Side chain choices for a minibinder against an Inhibitor I9 domain-containing protein

A phenylalanine on a target strand lies against two helices of this 63-residue minibinder, while another binder helix reaches toward a more polar target helix. The target is an Inhibitor I9 domain-containing protein from Colletotrichum, possibly a single domain of it.

Target sequence: MGSPSGTLRPRASSNFMGLRATGFPPSMTPQEKHLFCDRVNSATTRISSTMAASETPEGYIFVVYFHKTAAADALALLRAADIRVRGHEIQFSWH

Starting binder: SDAILRALAEKFAQPENAAEWIRRNSKYTSIERALKMVREILREFYSDEETEKIMEKIKEGLQ

The two are predicted to dock like this:
Amino acid sequence: MGSPSGTLRPRASSNFMGLRATGFPPSMTPQEKHLFCDRVNSATTRISSTMAASETPEGYIFVVYFHKTAAADALALLRAADIRVRGHEIQFSWH
Amino acid sequence: SDAILRALAEKFAQPENAAEWIRRNSKYTSIERALKMVREILREFYSDEETEKIMEKIKEGLQ
């Protein structure tokens, strides 16, 4: 069960870019979180990048990309998709 | 910002979590790109050797 023990490396030069999603309604269920992530993936499927979502204690999901160009394309696509959760319009911005 | 990447790396270091993520995301991209994403996130915090050991366990969970 335990986490693998490993030496944490100092920060490396990273090609990850962060997108922030805000505007969520309160008390999201696991199913709502999955559907949101599916909507994000569906809206960005035509670009050749993959995103990983991270939930924070503040209740927002943060999307991470490999390349700055792919992240900019994803941001534009997500803003155009008008993604909503229980009617709340989800706002996307640079993290 | 490193906190977000660290949280993802910690999640993916548990092979069952990474395999579940890959299964969900590979239908929007490819299994190869999803595996690469996981590998590259792990490499931010684990050595290349440790990363590949974790990746082996993840691939076993995808069988």

That phenylalanine is target Phe16. All structures and outcomes here come from comparing computed models, not from measurement. Each mutant is built on and judged against the template, meaning the best design so far.

1. Following W21V/E44D, the binder is predicted to bind less tightly. Binder Trp21 rests on target Thr50 and Ala52, whereas Val21 meets Thr50 and Phe66. Binder Asp44 gives up the glutamate's contact with target Phe16 and forms a salt bridge to Arg9. The whole binder docks differently, so neither substitution can be singled out, and the starting design remains the template.

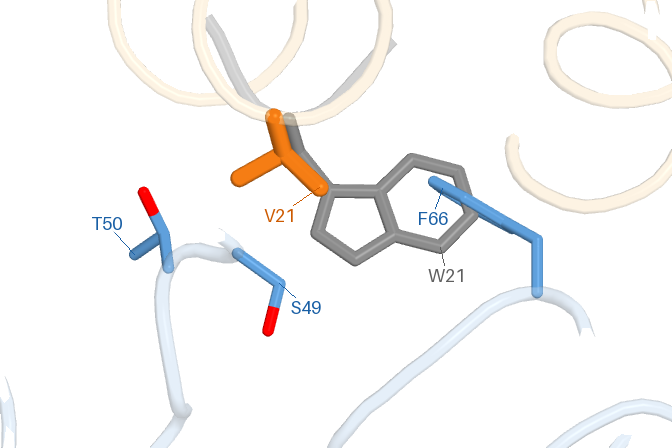
W21V near target Ser49, Thr50 and Phe66, with the old binder laid onto the new pose (old side chain gray, new orange, target residues blue). Dashes in these pictures mark polar contacts in a single prediction; the text counts only contacts that most of the models share.

2. I4A appears beneficial to predicted binding. In the binder's first helix, Ile4 only grazes target Ser54 and Thr56, while Ala4 settles against Phe62. Binder Leu5 also gains target Phe62, and binder Met37 gains target Val64, although binder Tyr28 loses some contacts. The smaller side chain probably lets the helix seat better on the strands. This becomes the template.

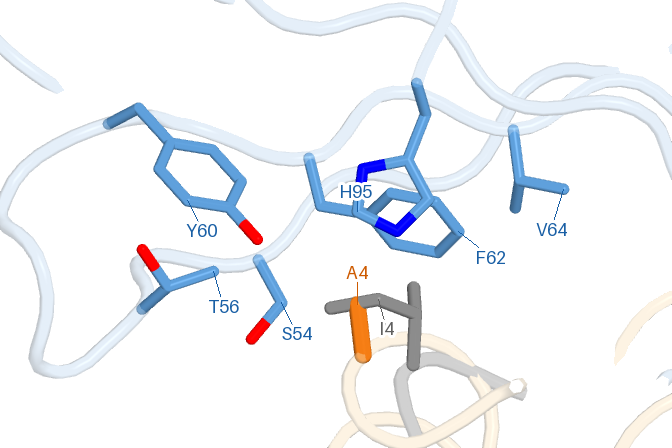
I4A with target Ser54, Thr56, Tyr60, Phe62, Val64 and His95.

3. Taken on its own, M37V appears to strongly disfavor binding in the model. Met37, in the binder's third helix, spans target Phe16, Thr50 to Ala52, and Val64 to Phe66. With valine, no reliable complex emerges. A short, beta-branched side chain presumably cannot fill this broad, largely hydrophobic patch.

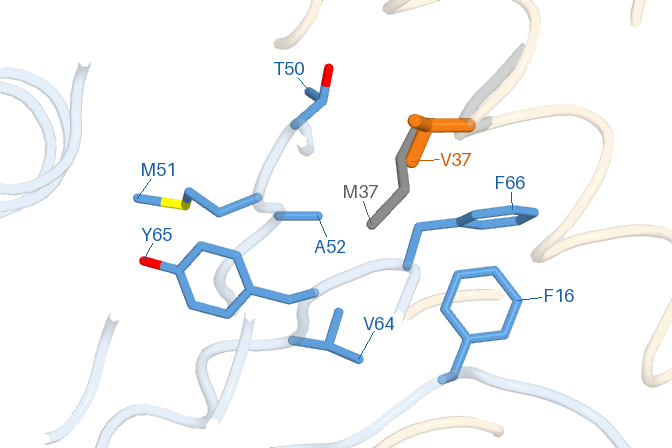
M37V laid onto the earlier pose, among target Phe16, Thr50 to Ala52, and Val64 to Phe66.

4. With M37F/I41F applied, binding is expected to be reduced. Binder Phe37 retains target Phe16, Thr50, Ala52 and Phe66 but misses Met51, Val64 and Tyr65. Binder residue 41 still touches target Phe16, while binder Leu5 loses it. Two new rings a helical turn apart may crowd each other.

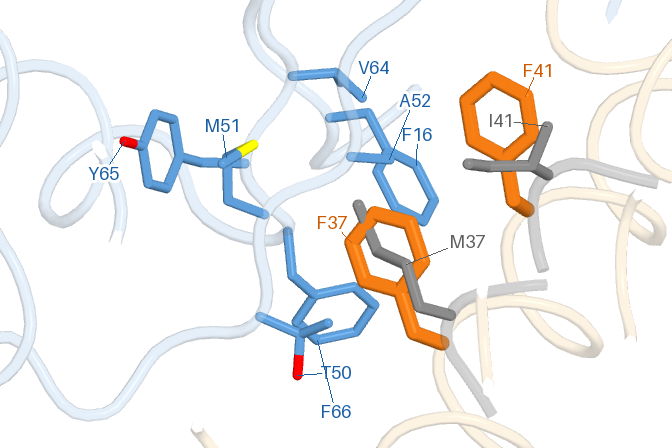
M37F/I41F beside target Phe16, Thr50 to Ala52, and Val64 to Phe66.

5. The computed effect of R24T/I41L is weaker engagement than the template's. Arg24, in the binder's second helix, leans on and hydrogen bonds to target His34, which Thr24 hardly reaches. Binder Leu41 keeps the contact with target Phe16. Lost reach at position 24 is a plausible cause, though the leucine may contribute.

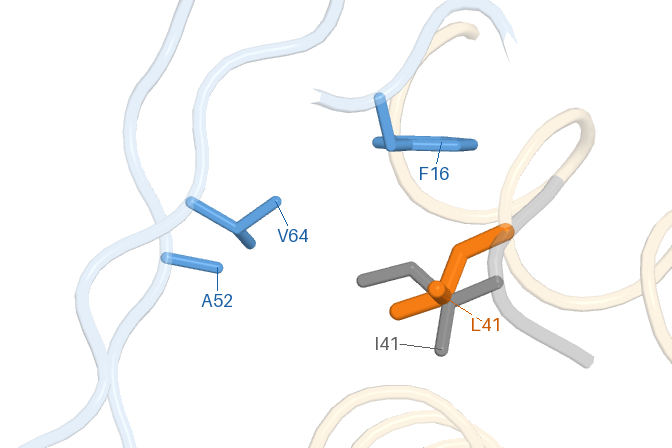
I41L next to target Phe16, Ala52 and Val64.

6. Following I41F, the binder is predicted to bind far less tightly. Binder Ile41 sits against target Phe16, and with a ring in its place the binder cannot be positioned with confidence, which suggests limited room. The loss is larger than in mutant 4, so M37F may have softened it there.

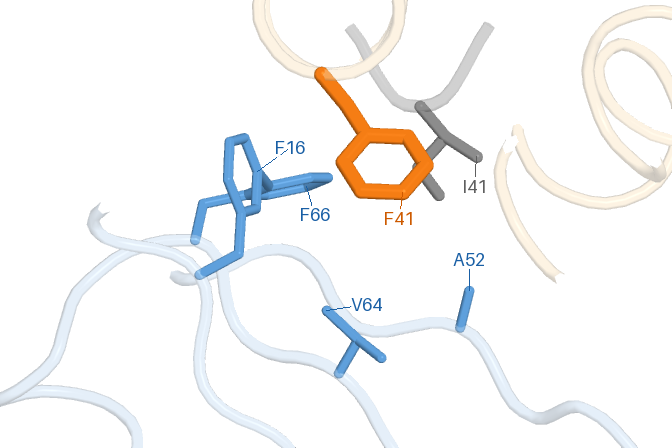
I41F with target Phe16, Ala52, Val64 and Phe66.

7. D2L/Y28R appears highly detrimental to modelled binding. Binder Asp2 has no lasting target contact, but binder Tyr28 hydrogen bonds to target Asp38 and lies against both it and Asn41. The mutant finds no convincing binding mode. Losing the ring is the likelier cause, even though arginine could in principle pair with the aspartate.

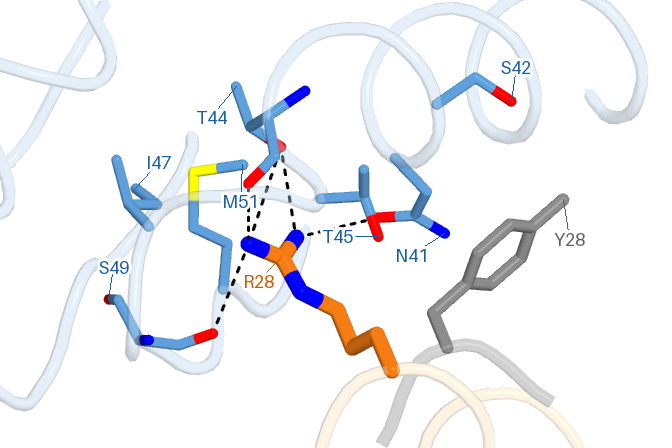
Y28R near target Asn41, Ser42, Thr45 and Met51.

8. Taken as a pair, D2A/I41M is predicted to disfavor binding. Binder position 2 still makes no steady contact, and Met41 touches target Phe16 as isoleucine does. However, binder Leu5 loses target Phe62, and binder Met37 loses target Tyr65. The longer, flexible methionine may disturb the packing around it.

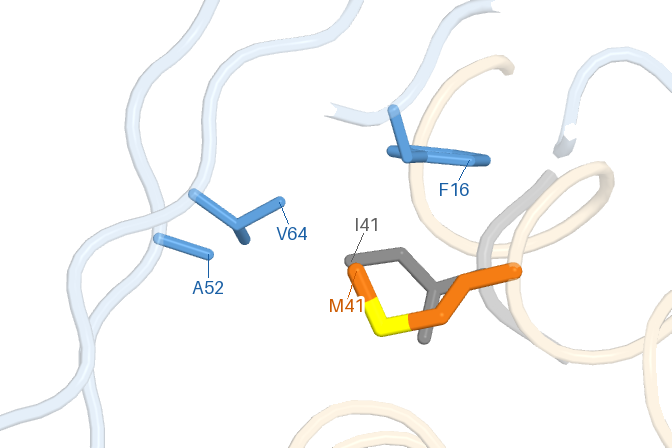
I41M beside target Phe16, Ala52 and Val64.

9. With E40N/E44D applied, predicted binding is sharply reduced. Binder Glu40 lies across target Phe16 and Phe66. Binder Glu44 also covers target Phe16, while forming a salt bridge to Arg11 and a hydrogen bond to Ser14. Shortening both leaves no trustworthy placement, perhaps because glutamate's extra methylene is needed to cover the rings.

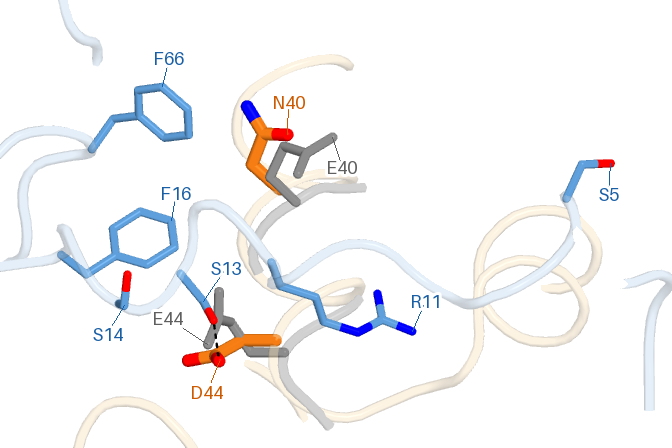
E40N/E44D with target Arg11, Ser14, Phe16 and Phe66.

10. R33D/E44Q leaves computed engagement comparable to the template's. Binder position 33 only skims the target either way. Binder Gln44 loses the bonds to target Arg11 and Ser14 but stays on Phe16, and binder Lys27 gains a salt bridge to target Asp38. Length may matter more than charge at position 44, or the new bridge may compensate. The template still carries only I4A.

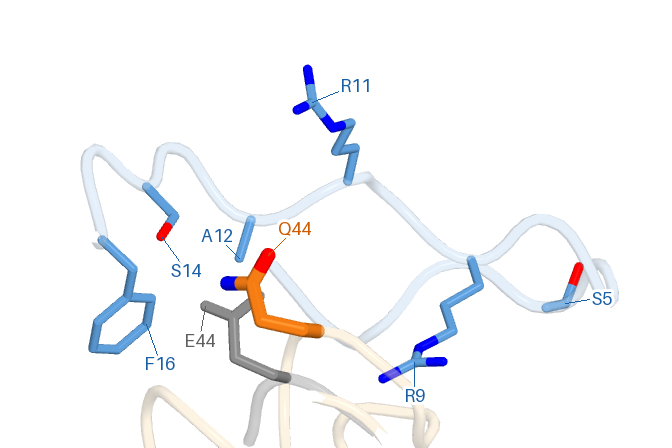
E44Q near target Arg9, Arg11, Ser14 and Phe16.

11. Following N25Q, the binder is expected to bind more tightly. Asn25, in the binder's second helix, scarcely reaches target Asn41 and Met51. Gln25 hydrogen bonds to target Asn41, Thr50 and the Met51 backbone. One added methylene seems to bring the amide within range, outweighing the hydrogen bond that binder Thr29 loses to target Thr50. N25Q is carried forward.

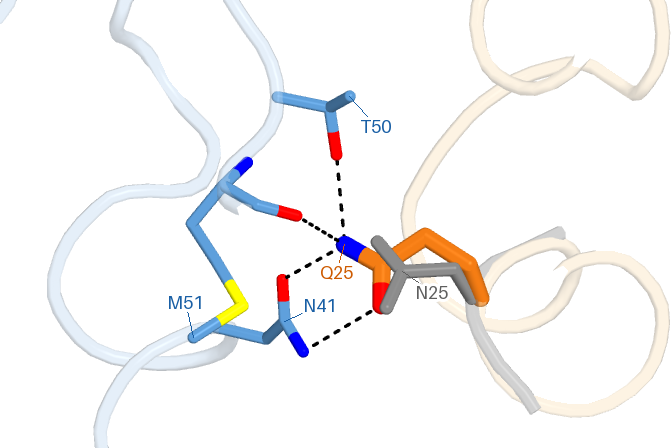
N25Q with target Asn41, Thr50 and Met51.

12. Y28R/I41L appears very damaging to predicted binding. It replaces the binder's tyrosine on target Asp38 and Asn41 and its isoleucine on target Phe16, and no dependable complex results. Both mutants containing Y28R fare very poorly, while I41L accompanies a milder loss in mutant 5. That points toward the arginine without isolating it.

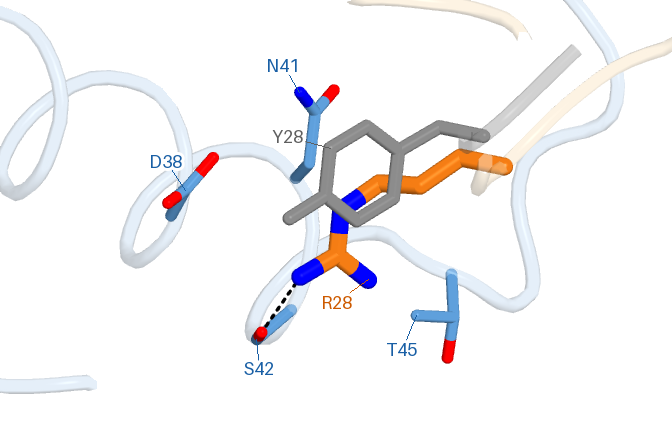
Y28R beside target Asp38, Asn41, Ser42 and Thr45.

13. Taken together, L8I/R24Y appears to favor binding in the model. Binder Ile8 keeps leucine's contacts with target Ala52 and Ser54 and adds Ala53 and Phe62. Binder Tyr24 gives up arginine's hydrogen bond to target His34, but rests on His34 and Cys37 and hydrogen bonds to the side chain and backbone of Asp38. Either could explain the gain, and both enter the template.

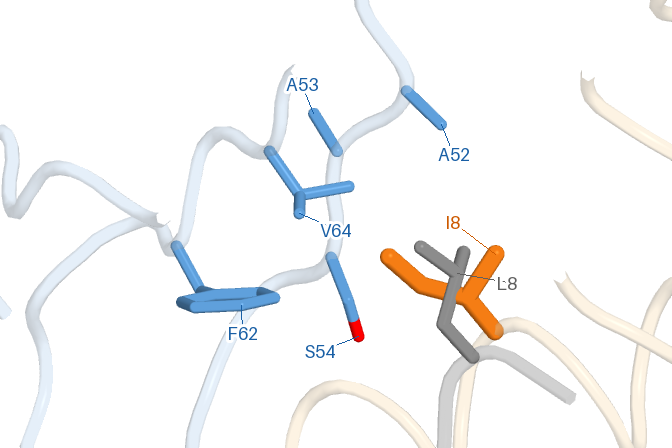
L8I with target Ala52, Ala53, Ser54, Phe62 and Val64.

14. With Q25M/M37F applied, modelled binding is reduced. Binder Met25 touches target Asn41 but cannot reproduce glutamine's hydrogen bonds. Binder Phe37 adds target Met51, Ala52 and Phe66 to what methionine covers in this template. The lost polar network probably costs more than any benefit from the ring, and the pair is dropped.

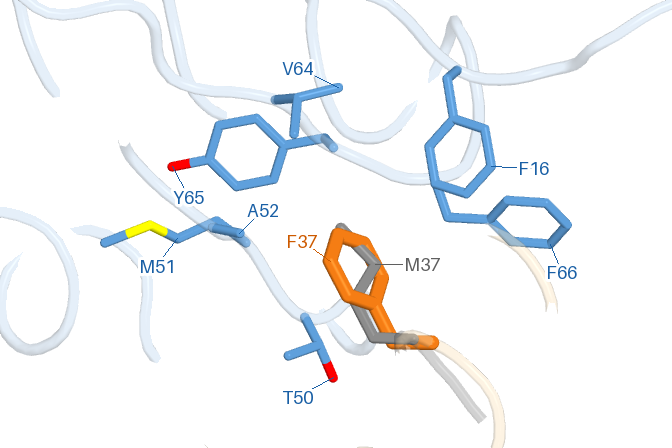
M37F among target Phe16, Thr50 to Ala52, and Val64 to Phe66.

15. The predicted effect of A4P/M37F is improved engagement relative to the template. Binder Pro4 keeps target Phe62 and adds Thr56 and His95, from the first turn of a helix, where proline is usually tolerated. Binder Phe37 again spreads across the strands, this time with Gln25 retained. The share due to each is unknown, and both are kept.

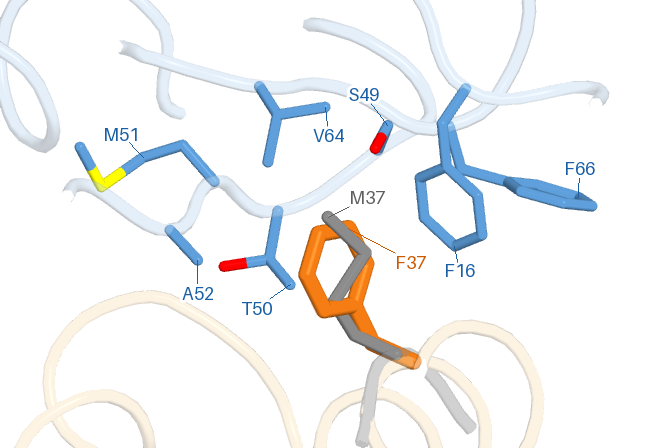
M37F near target Phe16, Ser49 to Ala52, Val64 and Phe66.

16. Following D48T, the binder is predicted to bind about as tightly as the template. Position 48, in the binder's fourth helix, makes no persistent target contact with either side chain. A salt bridge appears between binder Asp2 and target Arg11 without evident benefit, and the template stands.

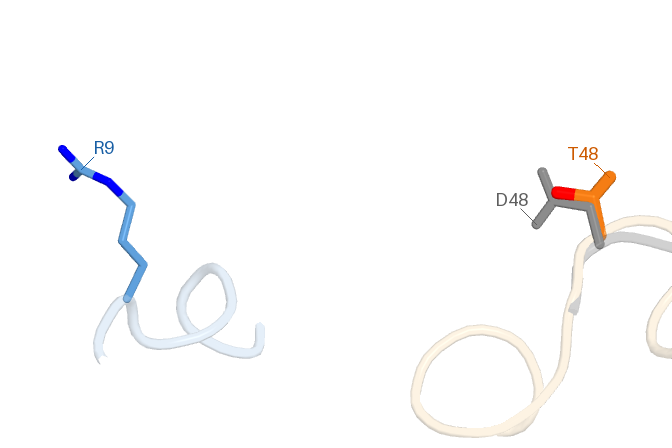
D48T with target Arg9.

The best design overall is mutant 15, which differs from the start by I4P/L8I/R24Y/N25Q/M37F. It is predicted to bind far better than the start, with a confidently modelled interface.

Final binder: SDAPLRAIAEKFAQPENAAEWIRYQSKYTSIERALKFVREILREFYSDEETEKIMEKIKEGLQ

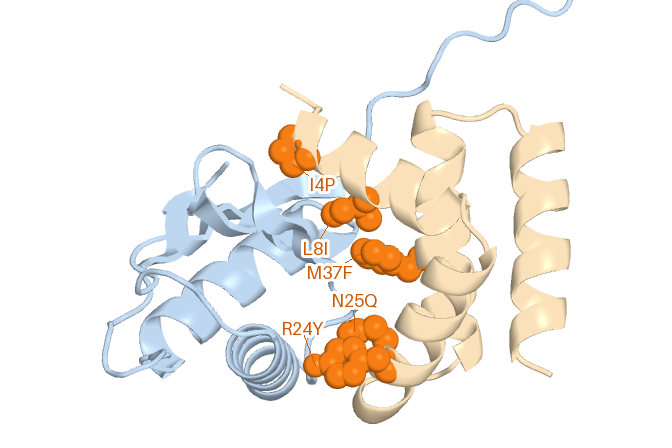
The final complex, with the target pale blue, the binder pale orange and side chains that differ from the start as orange spheres.

The predictions favor a binder that covers the target's strands with closely fitted nonpolar side chains. On the binder's first helix, that means a compact alanine or proline at position 4, with Leu5 and Ile8 joining it around target Phe62. On the third helix, position 37 suits methionine or, in the right company, phenylalanine, and position 41 does best as isoleucine. Binder Glu40 and a glutamate or glutamine at 44 complete the cover over target Phe16.

Along the target's polar helix, the models prefer hydrogen bonding groups with enough reach: binder Tyr24 and Tyr28 toward target Asp38, and binder Gln25 linking target Asn41 to Thr50 and Met51. They disfavor valine at binder position 37 and phenylalanine at 41. On the weaker evidence of paired substitutions, they also argue against arginine at 28, methionine at 25, valine at 21, and shortening the side chains at 24, 40 and 44.